Substitutions in a nanobody against a DUF721 domain-containing protein

Target, a DUF721 domain-containing protein from the Patescibacteria group: MQSISFFLDRFKKFSRPDIQIRESVSKAIKSEIGADVPEKDISVKEGVVYIKTHNSILKNELFLKKKNILDTIQNVCGIKNIRDIK

Starting nanobody: QVQLVESGGGVVQTGDSLMLSCTVSGHTISSSHMGWFRQTPRKQREFVAAIVGTYGMEIYGNSVKGRFTVSRDNAKNMVYLRMNSLKPEDTAVYFCAVIRRGRRSIRDPNNVQYWGQGTQVTVSS

Folding the sequences together gives this model.
């Protein structure tokens, strides 16, 4: 019988990737803007990242830095199927 | 003209520490992806570490994680690699690099825009 650790590793590989994507998005935003956006405020649908915030300064920074944040998500974090941030 | 000049290489013993420096001229590093690669006579340059983005996220190759630390000083336009717990397999020529944004993984040597000349690190048993 394979160990529980081995089984959990297999399950993690096949679990929903949006959990891993939200962590990477949070890190990418921190890296480019310096803002701490919690994962609960990040959602992903059909390759588009949605940032839930009422902070207009953050919204403006996300817009101005969008290209760099996308680059970091795709080429630093390795999540190639993200095409936009809204 | 962009130049990257590495320094701090040398011959050390297994378990020693060493710090490499990279002086960058003709290019402002503060919002760039900056990295370190290494090469043995076997060929392909191997990704070692990078410091990315304006606020500096550190990325490490698996073989050096926990032992090496990348950092930068934007005011001096310099990048550093502190290497602790050195092993014979860390023996290589180390290159500082400006890594291009977009297209390719930061870990891919073909995504490097500018290379330094390299500095030799030799770790004796």
């Amino acid at each position: 019988m394979q160990s529980i650790s081995f089984f959990l590793d297999r399950f993690k590989k096949f679990s929903r990737p949006d959990i891993q994507i939200r962590e990477s998005v949070s890190k990418a935003i921190k890296s480019e803007i310096g803002a701490d956006v919690p994962e609960k405020d990040i959602s992903v649908k059909e390759g588009v990242v949605y940032i839930k915030t009422h902070n207009s300064i953050l919204k403006n920074e996300l817009f101005l830095k969008k290209k760099n944040i996308l680059d970091t998500i795709q080429n630093v974090c390795g999540i190639k199927n993200i095409r936009d941030i809204k | 003209q962009v130049q990257l000049v590495e320094s701090g290489g040398g011959v050390v013993q297994t378990g020693d520490s060493l710090m490499l420096s990279c002086t960058v001229s003709g290019h402002t590093i503060s919002s760039s992806h900056m990295g370190w690669f290494r090469q043995t006579p076997r060929k392909q340059r191997e990704f070692v570490a990078a410091i990315v983005g304006t606020y500096g996220m550190e990325i490490y190759g698996n073989s050096v994680k926990g032992r090496f630390t990348v950092s930068r000083d934007n005011a001096k336009n310099m990048v550093y690699l502190r290497m602790n717990s050195l092993k014979p397999e860390d023996t290589a020529v180390y290159f500082c690099a400006v890594i291009r944004r977009g297209r390719r993984s930061i870990r891919d040597p073909n995504n490097v825009q500018y290379w330094g000349q390299g500095t030799q690190v030799t770790v004796s048993s």

The site is mostly helical and has two parts. At one, the binder's CDR2 loop meets target Ser31, Glu32, Ile33 and the loop residue Gly34. At the other, CDR3 meets target Asn68, Asp71, Asn75 and Val76. Binder Arg101 spans the two by forming salt bridges with Glu32 and Asp71, while binder His33, Val52, Ile59 and Ile106 gather around Val76.

All structures and binding outcomes here are computed, not measured. Residues are numbered sequentially along each chain, without an antibody numbering scheme. Every substitution is made in the binder and compared with the parent, the best design so far.

Trial 1. What does Gly102Tyr/Arg103Ser do in CDR3? Result: The variant is predicted to bind better and becomes the parent. Gly102 offers only a backbone hydrogen bond to target Asp71. Tyr102 keeps it, packs against Lys67, Asn68 and Asp71, and hydrogen-bonds to Asn68. Position 103 only grazes the target before and after. Binder Arg101 gains hydrogen bonds to Thr72 and the Asn68 backbone, while binder His33 loses its bond to Asp71. A ring lying along the helix is a plausible source of the gain, but this trial cannot separate the two substitutions.

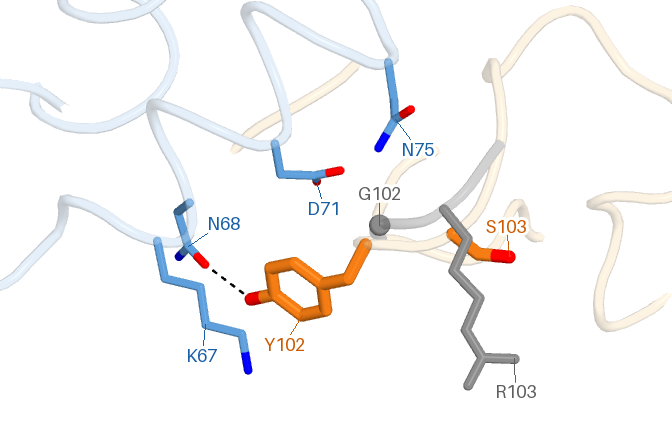
Gly102Tyr/Arg103Ser near target Lys67, Asn68, Asp71 and Asn75, with old side chains gray, new ones orange and target residues blue. Throughout, dashed lines are the polar contacts of just the one model drawn; some don't hold up in repeat predictions, and the text doesn't count them.

Trial 2. How does Ile106Arg fare in the same loop? Result: By the model, it is far less likely to bind. Ile106 packs against target Val76 and makes a backbone-to-backbone hydrogen bond with Asn75. The arginine variant has no reliable pose, so its contacts are unknown. A long, charged side chain probably suits this nonpolar spot poorly.

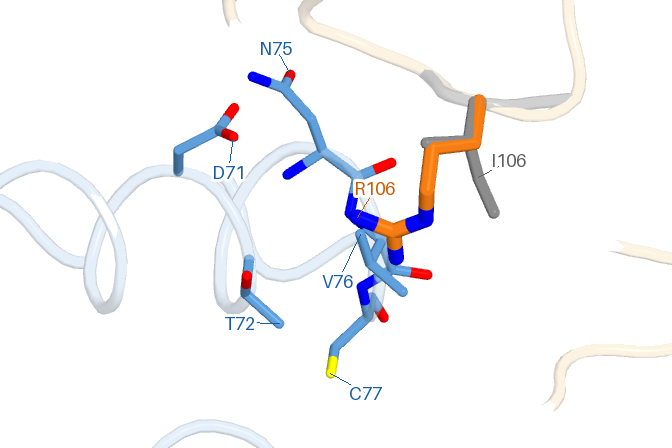
Ile106Arg laid onto the parent's pose, near target Asn75, Val76 and Cys77.

Trial 3. What follows from Gly56Ala in CDR2? Result: Predicted binding is about the same, and the parent stays. Gly56 only brushes target Ser31, and Ala56 makes no lasting contact. The added methyl group seems tolerated but unused.

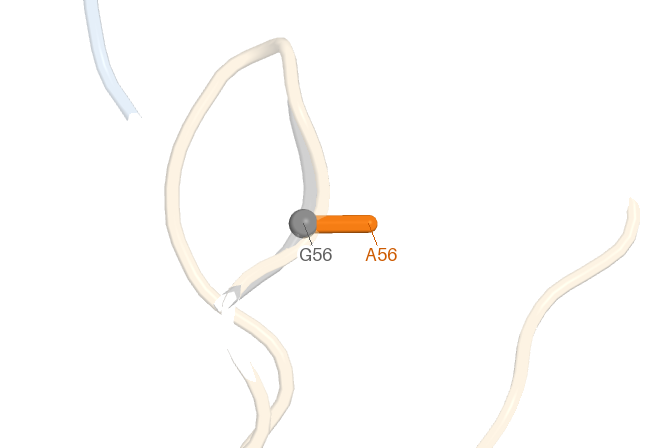
Gly56Ala, with no target residue close enough to be drawn.

Trial 4. What is the effect of Tyr102Leu? Result: The model makes this variant less likely to bind. Leucine still packs against target Lys67 and Asp71 and keeps the backbone bond to Asp71, but both the packing and the hydrogen bond with Asn68 disappear. Nonpolar bulk apparently replaces only part of what tyrosine supplies.

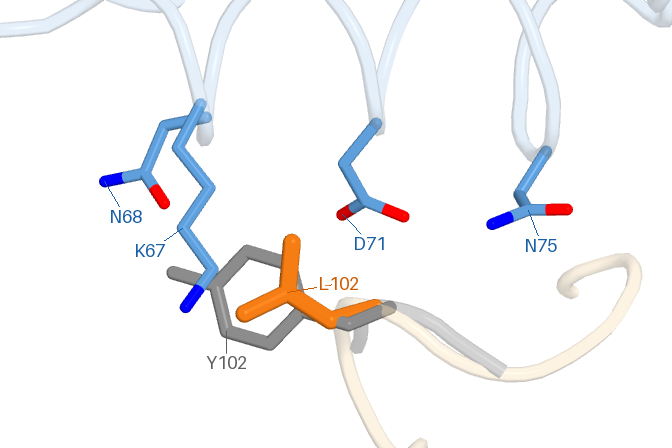
Tyr102Leu beside target Lys67, Asn68 and Asp71.

Trial 5. What happens with Ile106Leu? Result: It is predicted to bind worse. Leucine still rests on target Val76, but its backbone bond to Asn75 is missing, and binder Tyr102 stops packing against Asn68. New backbone bonds, from binder Ser103 to Asn75 and binder Arg104 to Lys80, do not make up the difference. Moving the side chain's branch point may shift the loop, which suggests that shape matters here as well as hydrophobicity.

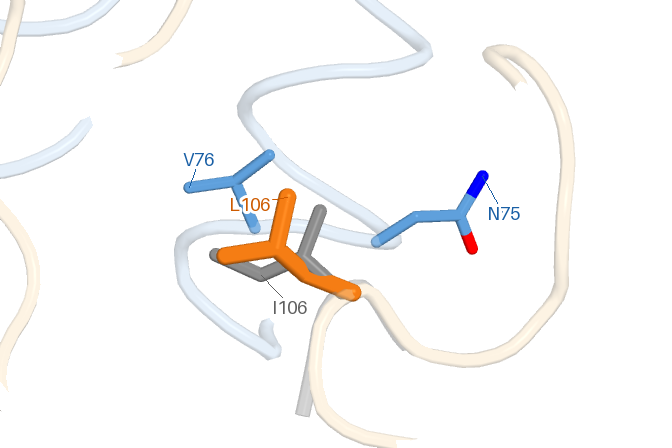
Ile106Leu beside target Asn75 and Val76.

Trial 6. How does Tyr102Val compare with the parent? Result: Predicted binding is far worse. Valine loses all of tyrosine's packing and its bond to target Asn68, and the backbone now bonds to Asn75 instead of Asp71. Binder Arg101 loses its hydrogen bonds to Asn68 and Thr72, although binder His33 gains contacts with Asp71 and Val76. Valine is probably too short to cover this surface, and its branching close to the backbone may disturb the loop.

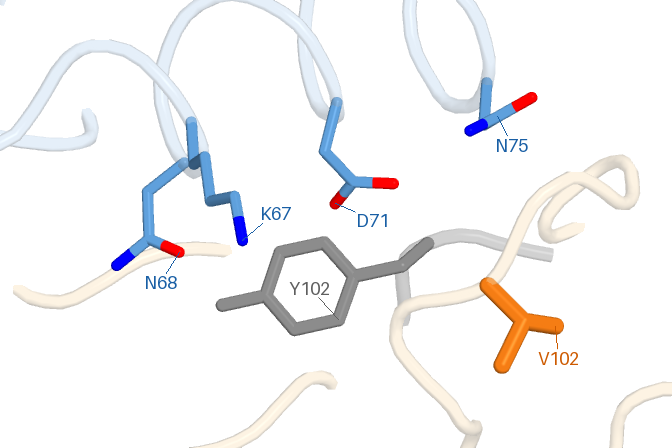
Tyr102Val near target Lys67, Asn68, Asp71 and Asn75.

Trial 7. What does Met57Asp/Ile106Ser do across CDR2 and CDR3? Result: The pair is far less likely to bind, by the model, and no dependable pose emerges. In the parent, Met57 packs against target Lys27 and Ser31, and Ile106 against Val76. Small polar side chains would be expected to give up much of that packing, though the loss cannot be assigned to either substitution.

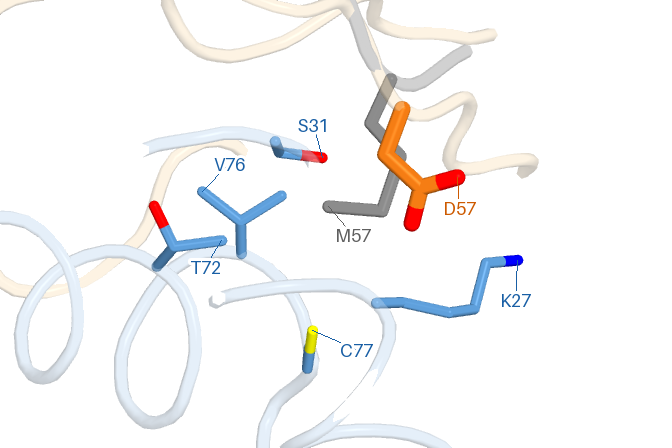
Met57Asp near target Lys27, Ser31, Thr72, Val76 and Cys77.

Trial 8. What comes of Tyr55Trp in CDR2? Result: The variant is predicted to bind worse. Both residues make a backbone-to-backbone bond with target Ser31 and pack against Ser31, Ile33 and Gly34, but tryptophan loses the packing on Glu32. Its larger double ring may fit less closely around the end of this helix.

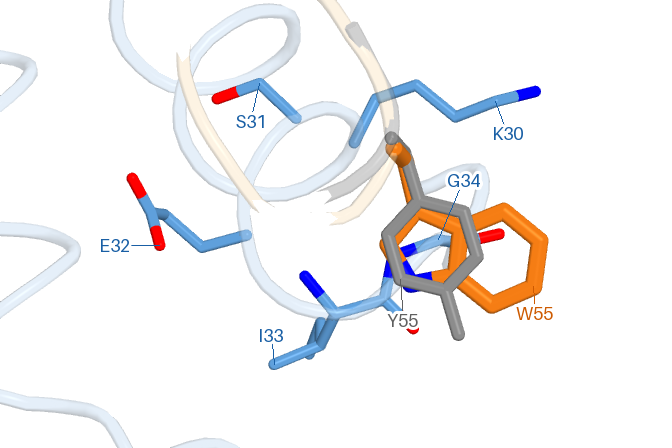
Tyr55Trp beside target Ser31, Glu32, Ile33 and Gly34.

Trial 9. What is the outcome of Arg101Glu? Result: Binding becomes far less likely in the model, which cannot place the variant with confidence. Arg101 forms salt bridges with target Glu32 and Asp71, packs against Asn68 and Asp71, and hydrogen-bonds to Thr72 and the Asn68 backbone. Glutamate would put a negative charge between two acidic residues, presumably turning attraction into repulsion.

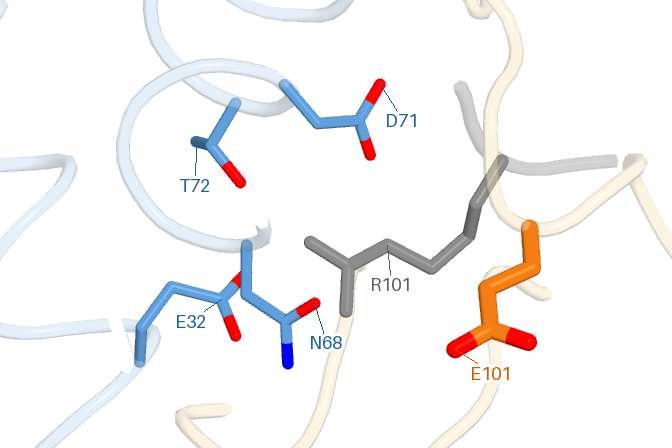
Arg101Glu laid onto the parent's pose, among target Glu32, Asn68, Asp71 and Thr72.

Trial 10. How does Met57Phe/Tyr102Gly fare? Result: It is predicted to bind far worse. Phe57 keeps methionine's contacts with target Lys27 and Ser31 and adds Thr72 and Val76. Gly102 gives up the ring's packing and the Asn68 bond, leaving backbone bonds to Asp71 and Asn75. Binder Arg101 loses its bond to Thr72, while binder His33 regains Asp71. Losing tyrosine probably hurts, but either substitution could contribute.

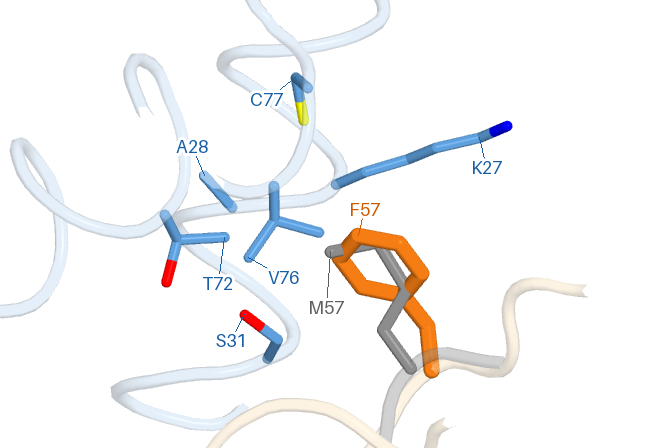
Met57Phe near target Lys27, Ser31, Thr72 and Val76.

Trial 11. What does Tyr102Gly/Pro109Glu do? Result: By the model, this pair is less likely to bind. Gly102 retains only the backbone bond to target Asp71, and binder Arg101 loses Thr72, while binder His33 picks up Asp71 and Val76. Position 109 has no lasting target contact with either residue. The missing ring is the simplest explanation, though replacing proline could also alter the loop.

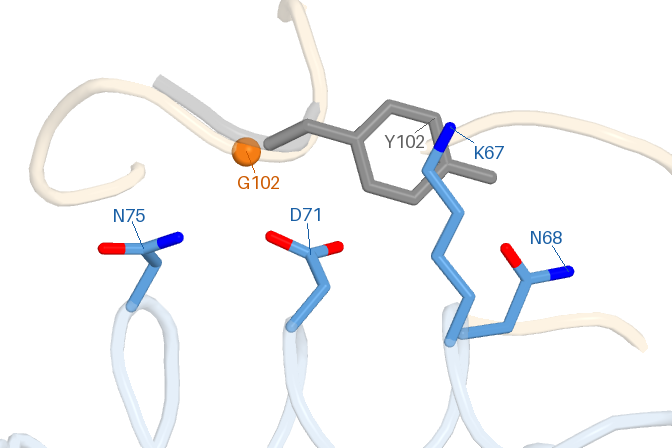
Tyr102Gly near target Lys67, Asn68 and Asp71.

Trial 12. And Tyr102Gly/Gln113Glu? Result: The prediction is for worse binding. Gly102 again keeps only its backbone bond to target Asp71, and binder Arg101 loses its bonds to both Thr72 and the Asn68 backbone. Neither residue at 113 holds a contact with the target. The added charge is not tested alone, but the recurring losses suggest that Tyr102 helps position Arg101.

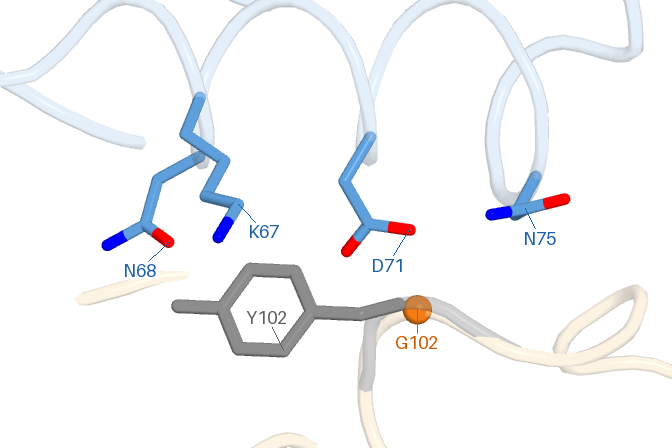
Tyr102Gly beside target Asn68, Asp71 and Asn75.

Trial 13. What happens with Tyr102Gly/Arg107Pro? Result: This variant is predicted to bind far worse. The tyrosine side chain's contacts vanish, as does the bond from binder Arg101 to target Thr72. Position 107 makes no lasting contact before or after, yet its neighbor Ile106 loses the backbone bond to Asn75. Proline restricts the backbone and may distort CDR3, adding to the likely cost of glycine.

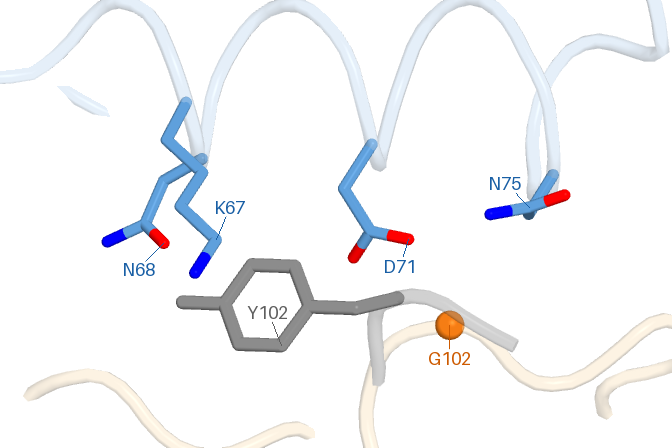
Tyr102Gly with target Lys67, Asn68, Asp71 and Asn75.

Trial 14. What is the effect of Tyr55Phe? Result: The model finds it about as likely to bind as the parent, which is retained. Phenylalanine preserves the backbone bond to target Ser31 and all the packing from Ser31 to Gly34. The six-membered ring seems to do the work, with little need for the hydroxyl.

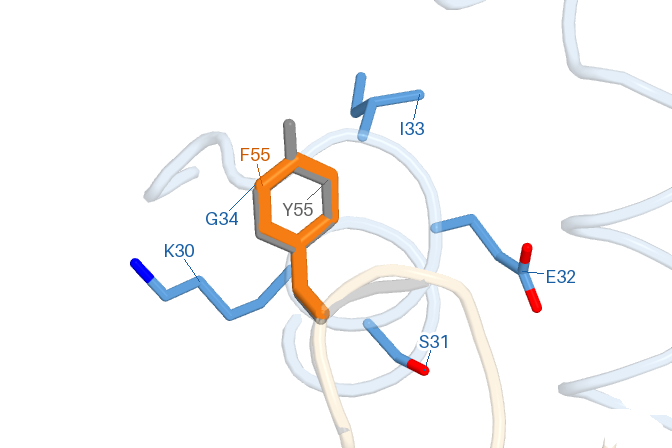
Tyr55Phe beside target Ser31, Glu32, Ile33 and Gly34.

Trial 15. What does Met57Phe do alone? Result: It is less likely to bind, by the model. Phenylalanine keeps target Lys27 and Ser31 and reaches Val76 and Cys77, and binder His33 gains contacts with Asp71 and Val76. These added contacts do not explain the decline, a reminder that touching more residues need not mean fitting better.

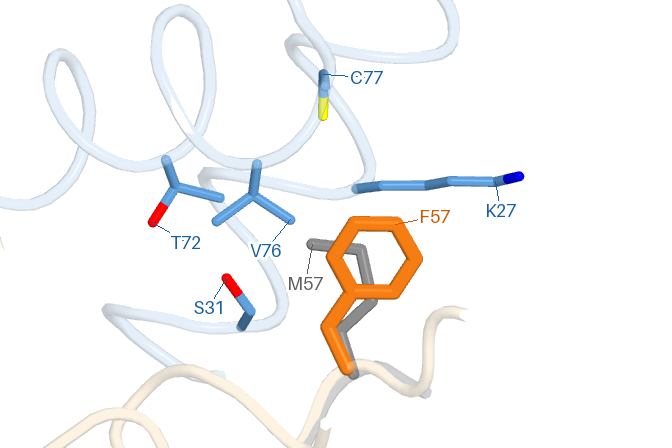
Met57Phe near target Lys27, Ser31, Val76 and Cys77.

Trial 16. How does Met57Trp compare with the parent? Result: It is predicted to bind better and becomes the new parent. Tryptophan keeps target Lys27 and Ser31 and also packs against Thr72, Val76 and Cys77, joining the two parts of the site. Binder Arg107 gains a hydrogen bond to the Val76 backbone. Binder His33 regains Asp71, though it also does so in several poorer variants. Since phenylalanine falls short here, the gain probably depends on the size and shape of the indole, beyond its being aromatic.

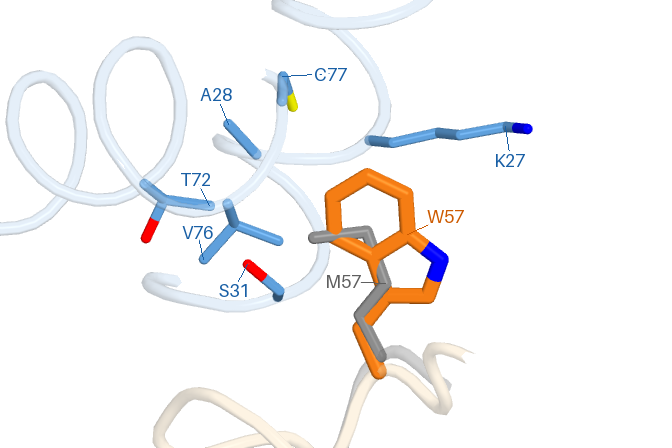
Met57Trp among target Lys27, Ser31, Thr72, Val76 and Cys77.

The best design carries Met57Trp/Gly102Tyr/Arg103Ser. It has a confidently modeled interface and is predicted to bind far better than the starting nanobody.

Final sequence: QVQLVESGGGVVQTGDSLMLSCTVSGHTISSSHMGWFRQTPRKQREFVAAIVGTYGWEIYGNSVKGRFTVSRDNAKNMVYLRMNSLKPEDTAVYFCAVIRRYSRSIRDPNNVQYWGQGTQVTVSS

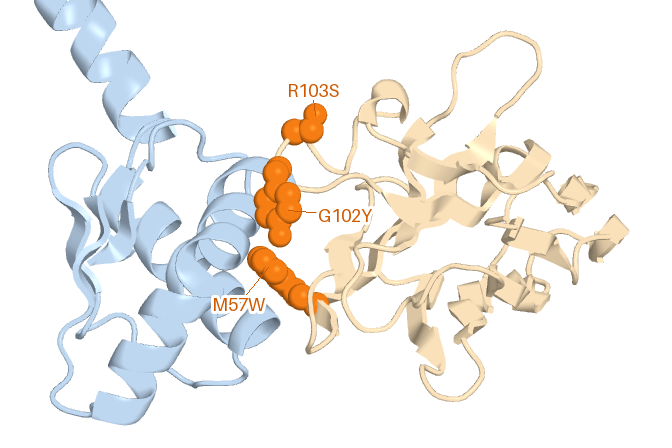
The final complex, with the target pale blue, the binder pale orange and side chains that differ from the start as orange spheres.

For this target, the predictions favor an interface carried by binder positions 55, 57, 101, 102 and 106. In CDR3, they favor arginine at 101 between target Glu32 and Asp71, tyrosine at 102 along Lys67, Asn68 and Asp71, and isoleucine at 106 against Val76, with its backbone bonded to Asn75. In CDR2, they favor tyrosine or phenylalanine at 55 over Ser31 to Gly34, and tryptophan at 57 reaching from Lys27 and Ser31 across to Thr72, Val76 and Cys77. Binder Val52 and Ile59 also pack against Val76 but are not varied, and position 56 accepts glycine or alanine.

The predictions argue against a negative charge at 101, smaller aliphatic residues at 102, arginine or leucine at 106, tryptophan at 55 and phenylalanine at 57. Aspartate at 57, serine at 106, proline at 107 and a return to glycine at 102 also look unfavorable, although each is tested only alongside another substitution.